Target, an archaeal HypC/HybG/HupF family hydrogenase formation chaperone: MCIAIPGKIIEIGADKKVATVDFGGVKQEVRLDLLGELDGDHIGNYVLVHVGYAIQLMTQQEAEETLKVFYEYADAMEKELRGKST

Starting minibinder, 94 residues: SRRRIRRLRRAARRMLRENPGVGYARRAYDLIMEFIEKAEEAGEGSPLAPEVDEAIDNMIMIIETARDASPRGKRIAWIKLMEHAEAHIALLSQ

Structure prediction before any mutation:
């Protein structure tokens, strides 16, 4: 499965190499190596996250649109899992 | 490390116990256990050990913060756990 999920930056580390990103209350440390330099001004901004890396800065609107697609995918996969339950 | 693996195993077992009947949580649990098996086979001497340790720490944080998350947030957490586990199983299987 290869899904990138948008999340909101809530903290940027002192060395600016990692951020804490919030995904609806779930938190993860995310590496920033693939983006340009970010700082405290980017707290509250959204990033698209694949596994442990931020791959793209996003606007709030872009993040909302991407989450909509994500939830449609998640619904389809959940139905498949439910159909295979014992 | 063995300590990190023990912590992840405990966290994953708790996740499954606290989310009965949730297919995503079951699938994430199964993948985490497969990842742990691969990590144990690779051992602490593997050149991938730092990356494995980082993945373990990330999975634990996702599991622990998911406990208080909304149903929507929990769904995100389970899918993220599946992605982390799958990616690192693939890495360890090269």
């Amino acid at each position: 499965m290869c899904i990138a999920i948008p999340g909101k930056i809530i903290e940027i580390g002192a060395d600016k190499k990692v951020a804490t990103v919030d995904f609806g209350g779930v938190k993860q440390e995310v590496r920033l190596d693939l983006l340009g330099e970010l700082d405290g001004d980017h707290i509250g901004n959204y990033v698209l996250v694949h596994v442990g890396y931020a791959i793209q800065l996003m606007t709030q609107q872009e993040a909302e649109e991407t989450l909509k697609v994500f939830y449609e995918y998640a619904d389809a996969m959940e139905k498949e899992l439910r159909g295979k339950s014992t | 490390s063995r300590r990190r693996i023990r912590r992840l195993r405990r966290a994953a077992r708790r996740m499954l116990r606290e989310n009965p009947g949730v297919g995503y949580a079951r699938r994430a649990y199964d993948l985490i256990m497969e990842f742990i098996e691969k990590a144990e086979e690779a051992g602490e001497g593997s050149p991938l050990a730092p990356e494995v340790d980082e993945a373990i720490d990330n999975m634990i944080m996702i599991i622990e913060t998911a406990r208080d998350a909304s149903p929507r947030g929990k769904r995100i957490a389970w899918i993220k756990l599946m992605e982390h586990a799958e990616a690192h199983i693939a890495l360890l299987s090269q």

The binder's fourth helix lay against the target's N-terminus and a hydrophobic patch around I5, F23 and F70. Its third helix met the target strand at V26 to Q28, and its second reached the target helix around E78. All structures and outcomes here come from computation, not from measurement.

## Design 1: Y24F and I62A

Binder Y24 rested on the target helix and hydrogen-bonded to its A74 backbone, while I62 touched target V26 and Q28. Predicted binding was reduced. F24 lost contact with A74, and A62 only grazed the strand. Either loss could be responsible.

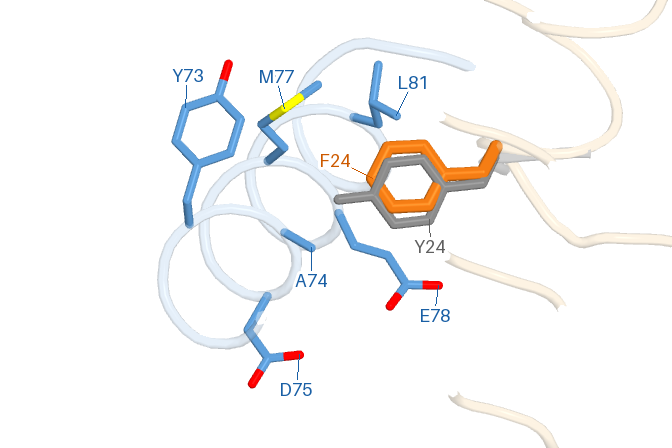
Y24F, with the old side chain gray, the new one orange, and target residues including A74 and E78 blue. Here and below, any dashes link polar atoms that lie close in one sampled model; the text counts only contacts that most of the models share.

## Design 2: I62Y and E83M

Binder I62 sat on the target strand, and E83 hydrogen-bonded to the backbone of target I3. The pair was predicted to diminish binding sharply. No reliable pose emerged, leaving the cause unclear.

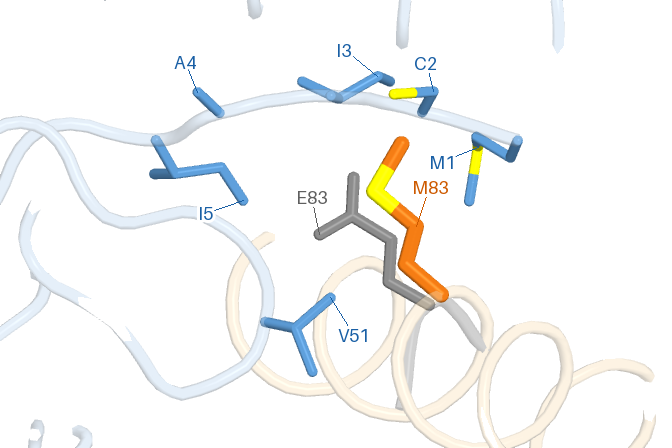
E83M laid onto the earlier pose, near target M1, I3 and V51.

## Design 3: T65K

Binder T65 nestled against target V26 and K27, hydrogen-bonding to the K27 backbone. Lysine made a far poorer predicted binder. The complex could not be modelled with confidence, but a long, positive side chain may fit badly beside K27.

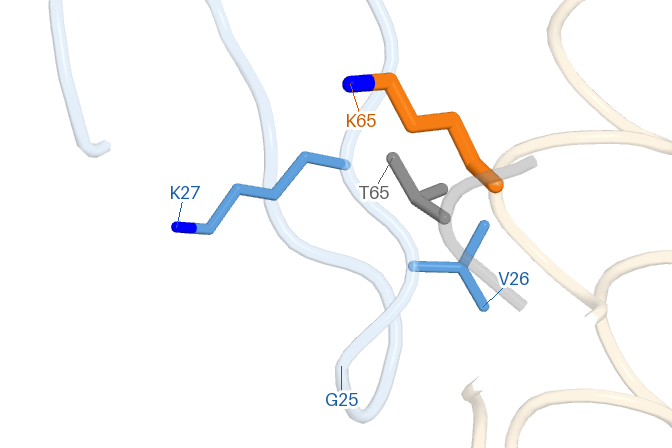
T65K beside target G25, V26 and K27.

## Design 4: I79V

Binder I79 touched target M1 and F70. Predicted binding improved, and I79V entered the baseline. Valine kept F70 and released M1. The backbones of binder G23 and Y24 gained hydrogen bonds to target E78, which lost its salt bridge to binder R75. The smaller side chain may have let the binder settle differently.

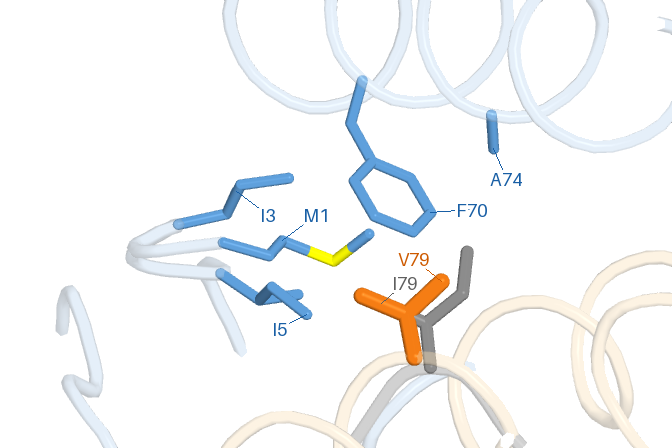
I79V near target M1, I5 and F70.

## Design 5: T65F and K80L

Binder T65 bonded to the target strand, while K80 lay on target I5 and F23 and hydrogen-bonded to Q28. Predicted binding fell steeply. Both new residues kept the packing without the hydrogen bonds, and binder I62 lost target V26. A bulky ring may suit the strand poorly, though neither substitution was tested alone.

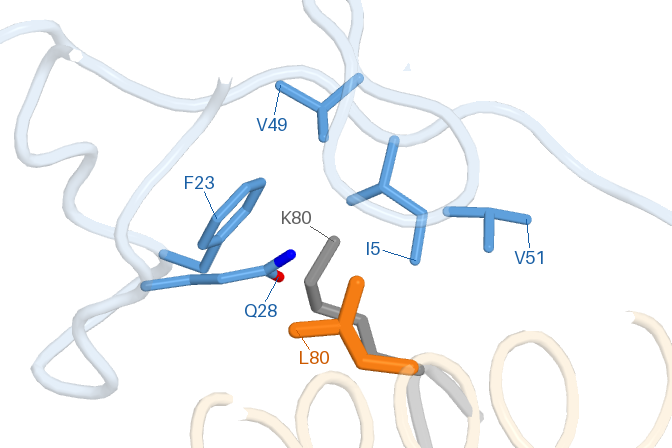
K80L among target I5, F23 and Q28.

## Design 6: V22T and V79Y

Binder V22, in a loop, brushed target E78, and V79 touched target F70. This was a poorer predicted binder. T22 stayed peripheral, while Y79 hydrogen-bonded to the target backbone at M1 and I3. Binder E83 and Y24 lost their bonds to target I3 and A74, respectively, suggesting that the ring made its contacts at the expense of others.

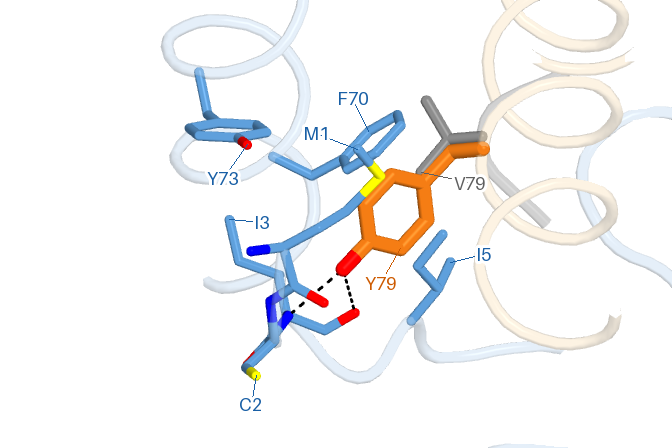
V79Y near target M1, I3 and F70.

## Design 7: G21Y and K80I

Binder loop residue G21 skimmed target E78 and R82, and K80 contacted target I5, F23 and Q28. Predicted binding was greatly reduced. Y21 found no lasting partner, I80 lacked the Q28 bond, and the binder's backbone bonds to E78 disappeared. Replacing a flexible glycine may have distorted the loop, although isoleucine could also have contributed.

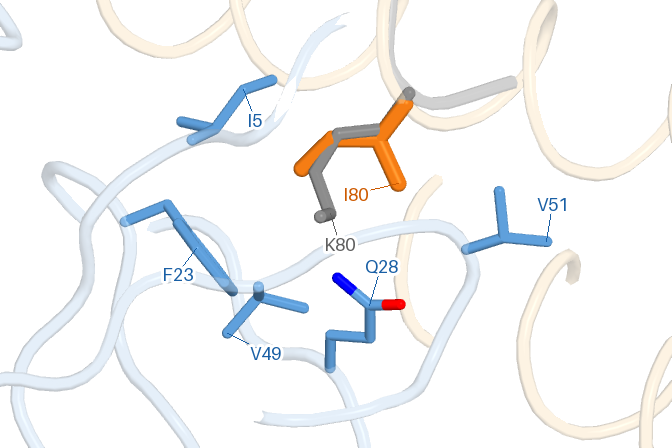
K80I among target I5, F23 and Q28.

## Design 8: R72F and E83Y

Binder R72 leaned on target Y71, and E83 bonded to target I3. These substitutions were predicted to diminish binding severely. Both new residues kept those contacts, and Y83 added target C2, so the local picture offers no explanation. Farther away, the binder's backbone bonds to target E78 were lost.

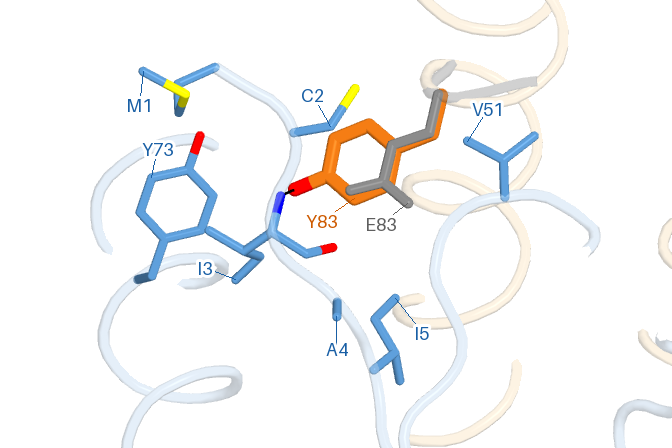
E83Y beside target C2, I3 and V51.

## Design 9: V22Y and V79K

Binder V22 lay at the fringe near target E78, and V79 rested on target F70. The result was a much poorer predicted binder. Y22 remained marginal. K79 reached the target I3 backbone, but binder Y24 lost its bond to target A74, and K80 lost target I5. Burying a charge in the hydrophobic patch may have been costly.

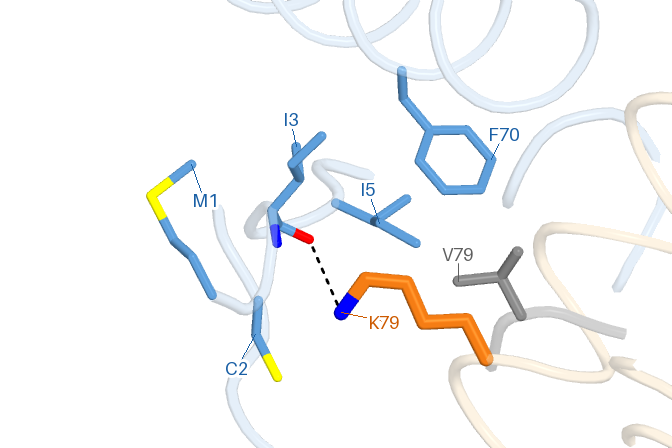
V79K near target I3, I5 and F70.

## Design 10: Y24L and K80L

Binder Y24 and K80 both combined packing with a side-chain hydrogen bond, to target A74 and Q28 respectively. The pair was predicted to boost binding and joined the baseline. Those bonds were gone, but L24 still touched target M77, E78 and L81, L80 kept target I5 and F23, and binder V79 gained I5.

Leucine plausibly suits these largely nonpolar surfaces, though the credit cannot be divided. Since K80L also appeared in design 5, T65F looks the likelier problem there.

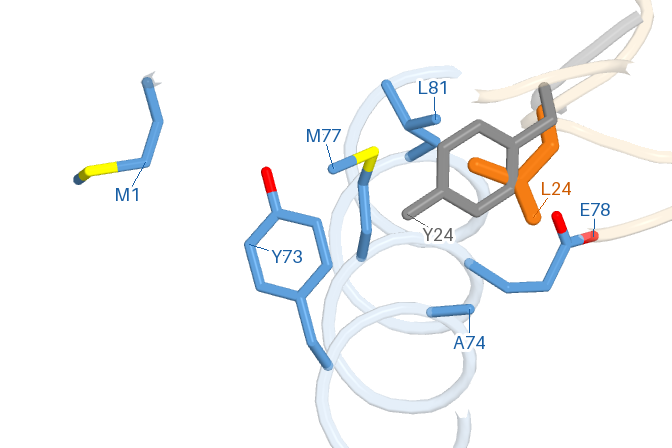
Y24L against target M77, E78 and L81.

## Design 11: G73P and R75Q

Early in the binder's fourth helix, G73 hardly reached target F23, G24 and V26, while R75 formed a salt bridge with target D75. Predicted binding improved, and both substitutions were carried forward. P73 pressed against G24, and Q75 touched target A74 and hydrogen-bonded to D75. Binder R72 took over the salt bridge, while I62 lost V26. Proline may steady the start of the helix, but the rearranged polar contacts could matter as much.

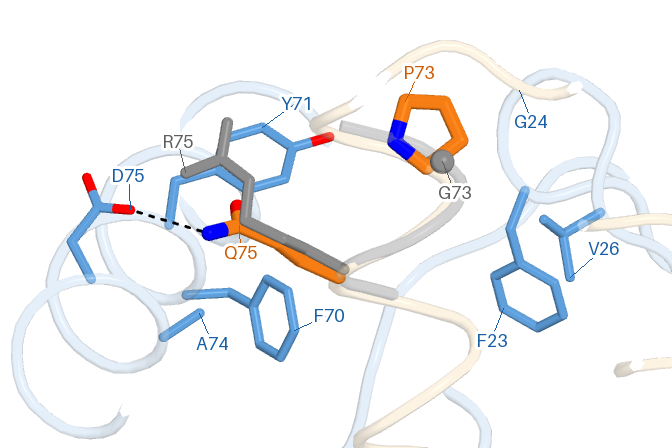
G73P and R75Q near target G24, A74 and D75.

## Design 12: L24V and A69L

Binder L24 lay on target M77, E78 and L81, and loop residue A69 grazed target V26. Predicted binding dropped sharply. V24 shifted to target Y73, A74 and M77, while L69 made only light contact. Binder G21, G23 and E54 lost their polar links to target R82, E78 and R31. The shorter, branched valine may have pulled the interface out of register, though L69 could share the blame.

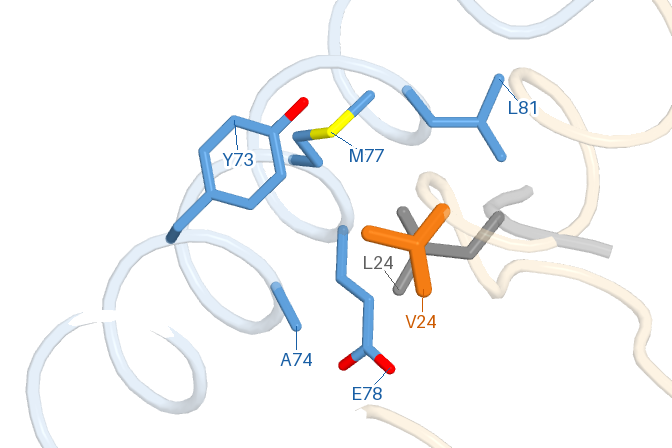
L24V near target Y73, A74 and M77.

## Design 13: T65Q and A66Y

Binder T65 held target V26 and K27, and A66 just reached V26. Predicted binding was reduced. Q65 preserved threonine's contacts, including the hydrogen bond, and Y66 added little. Binder I62 and H84 lost packing against target Q28, and L24 lost target L81, perhaps because the added bulk nudged the binder aside.

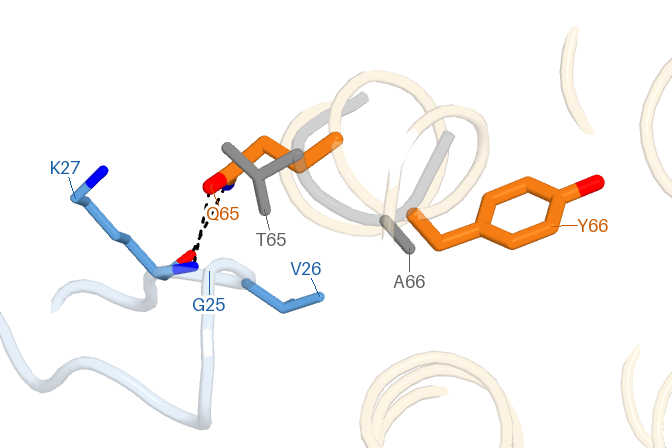
T65Q and A66Y beside target V26 and K27.

## Design 14: E83Q and E86D

Binder E83 and E86 hydrogen-bonded to the target backbone at I3 and M1, respectively. Predicted binding was essentially unchanged, so the baseline stood. Q83 kept its bond, whereas D86 made no stable contact. The charge at 83 and the bond from 86 both seem dispensable.

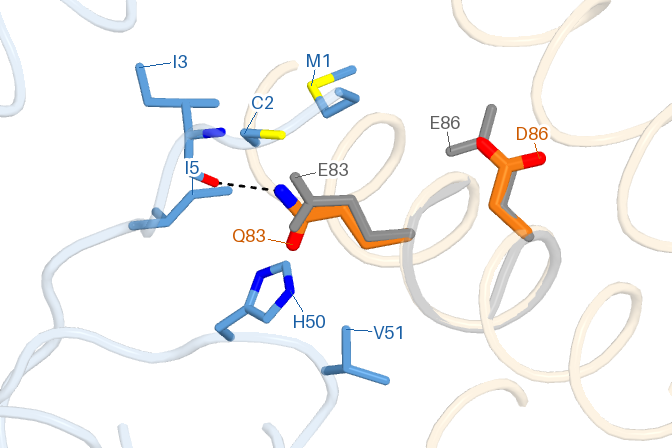
E83Q and E86D near target M1 and I3.

## Design 15: M61E and I76F

Binder M61 covered target K27 and Q28, and I76 sat among target I5, F23, F70 and Y71. This was a far poorer predicted binder. Both positions kept their partners, with E61 adding a bond to the target E29 backbone and F76 reaching target L67, although binder H84 lost packing against Q28. Crowding by the ring or the cost of desolvating glutamate might have outweighed the gains.

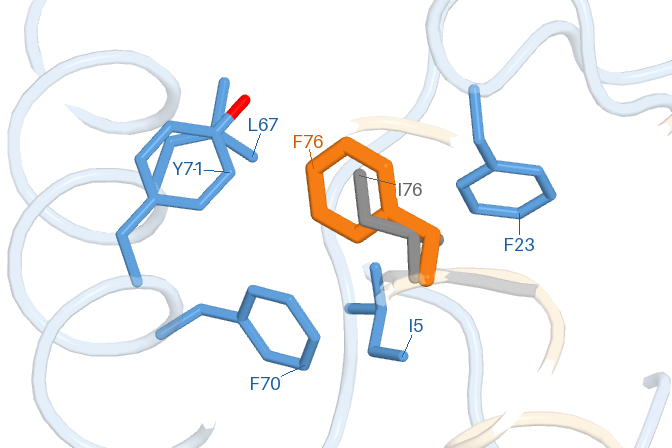
I76F among target F23, L67, F70 and Y71.

## Design 16: E86W

Binder E86 bonded to the backbone of target M1. Tryptophan left predicted binding about the same and was not kept. It only brushed M1, suggesting that this position contributes little.

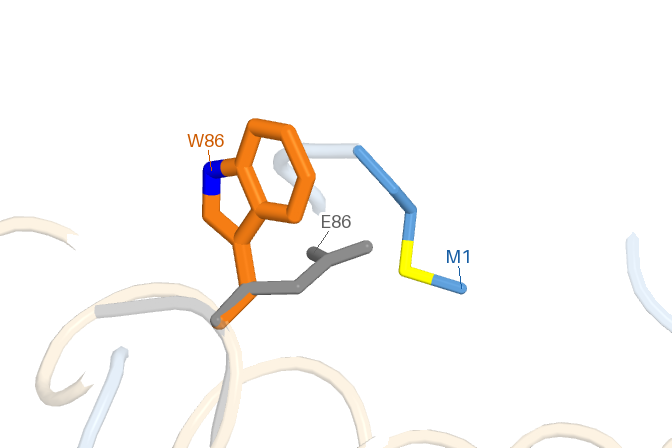
E86W beside target M1.

## Design 17: M82Y and E86Y

Binder M82 touched target M1 and M77, and E86 bonded to M1. Predicted binding held roughly level, and the baseline stayed. Neither tyrosine engaged the target consistently, so the original contacts were probably minor.

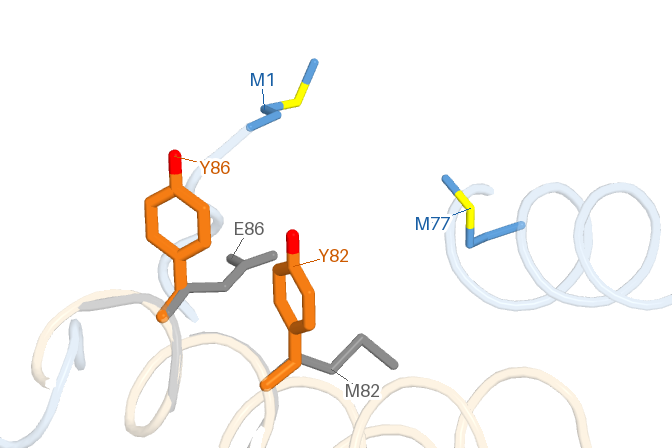
M82Y and E86Y near target M1 and M77.

## What the predictions favor

Design 11 was the best overall and a far better predicted binder than the start, carrying Y24L, G73P, R75Q, I79V and K80L: SRRRIRRLRRAARRMLRENPGVGLARRAYDLIMEFIEKAEEAGEGSPLAPEVDEAIDNMIMIIETARDASPRPKQIAWVLLMEHAEAHIALLSQ

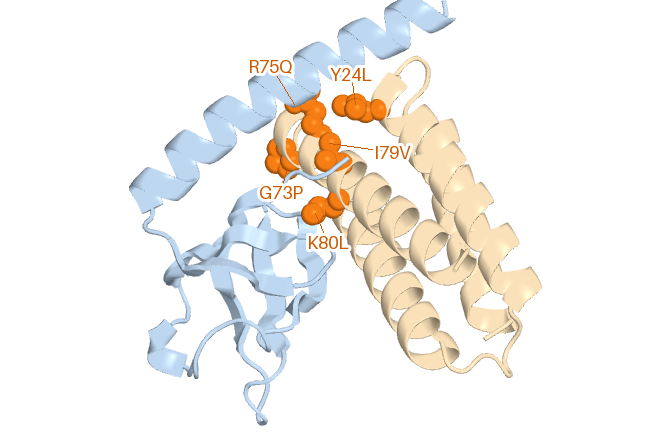
The final complex, with the target pale blue, the binder pale orange and the substituted side chains as orange spheres.

The predictions favor moderately sized aliphatic residues against the target's I5, F23 and F70 patch: binder I76, V79 and L80. Only valine's benefit was shown in isolation. Designs with aromatics at 76 or 79, or lysine at 79, fared worse despite extra contacts.

Along the target helix, they favor leucine at binder 24 and a glycine-containing approach to it, where backbone groups bond to target E78 and R82. Binder P73 suits the target's G24 loop, in combination with polar R72 and Q75 facing target D75.

At the target strand, they favor small, polar T65 alongside hydrophobic M61 and I62 on the binder, and every design that enlarged 65 lost ground. Binder 83 accepts glutamate or glutamine as a partner for the target I3 backbone, while designs with methionine or tyrosine there fared much worse. Binder 82 and 86 appear to be the freest to vary.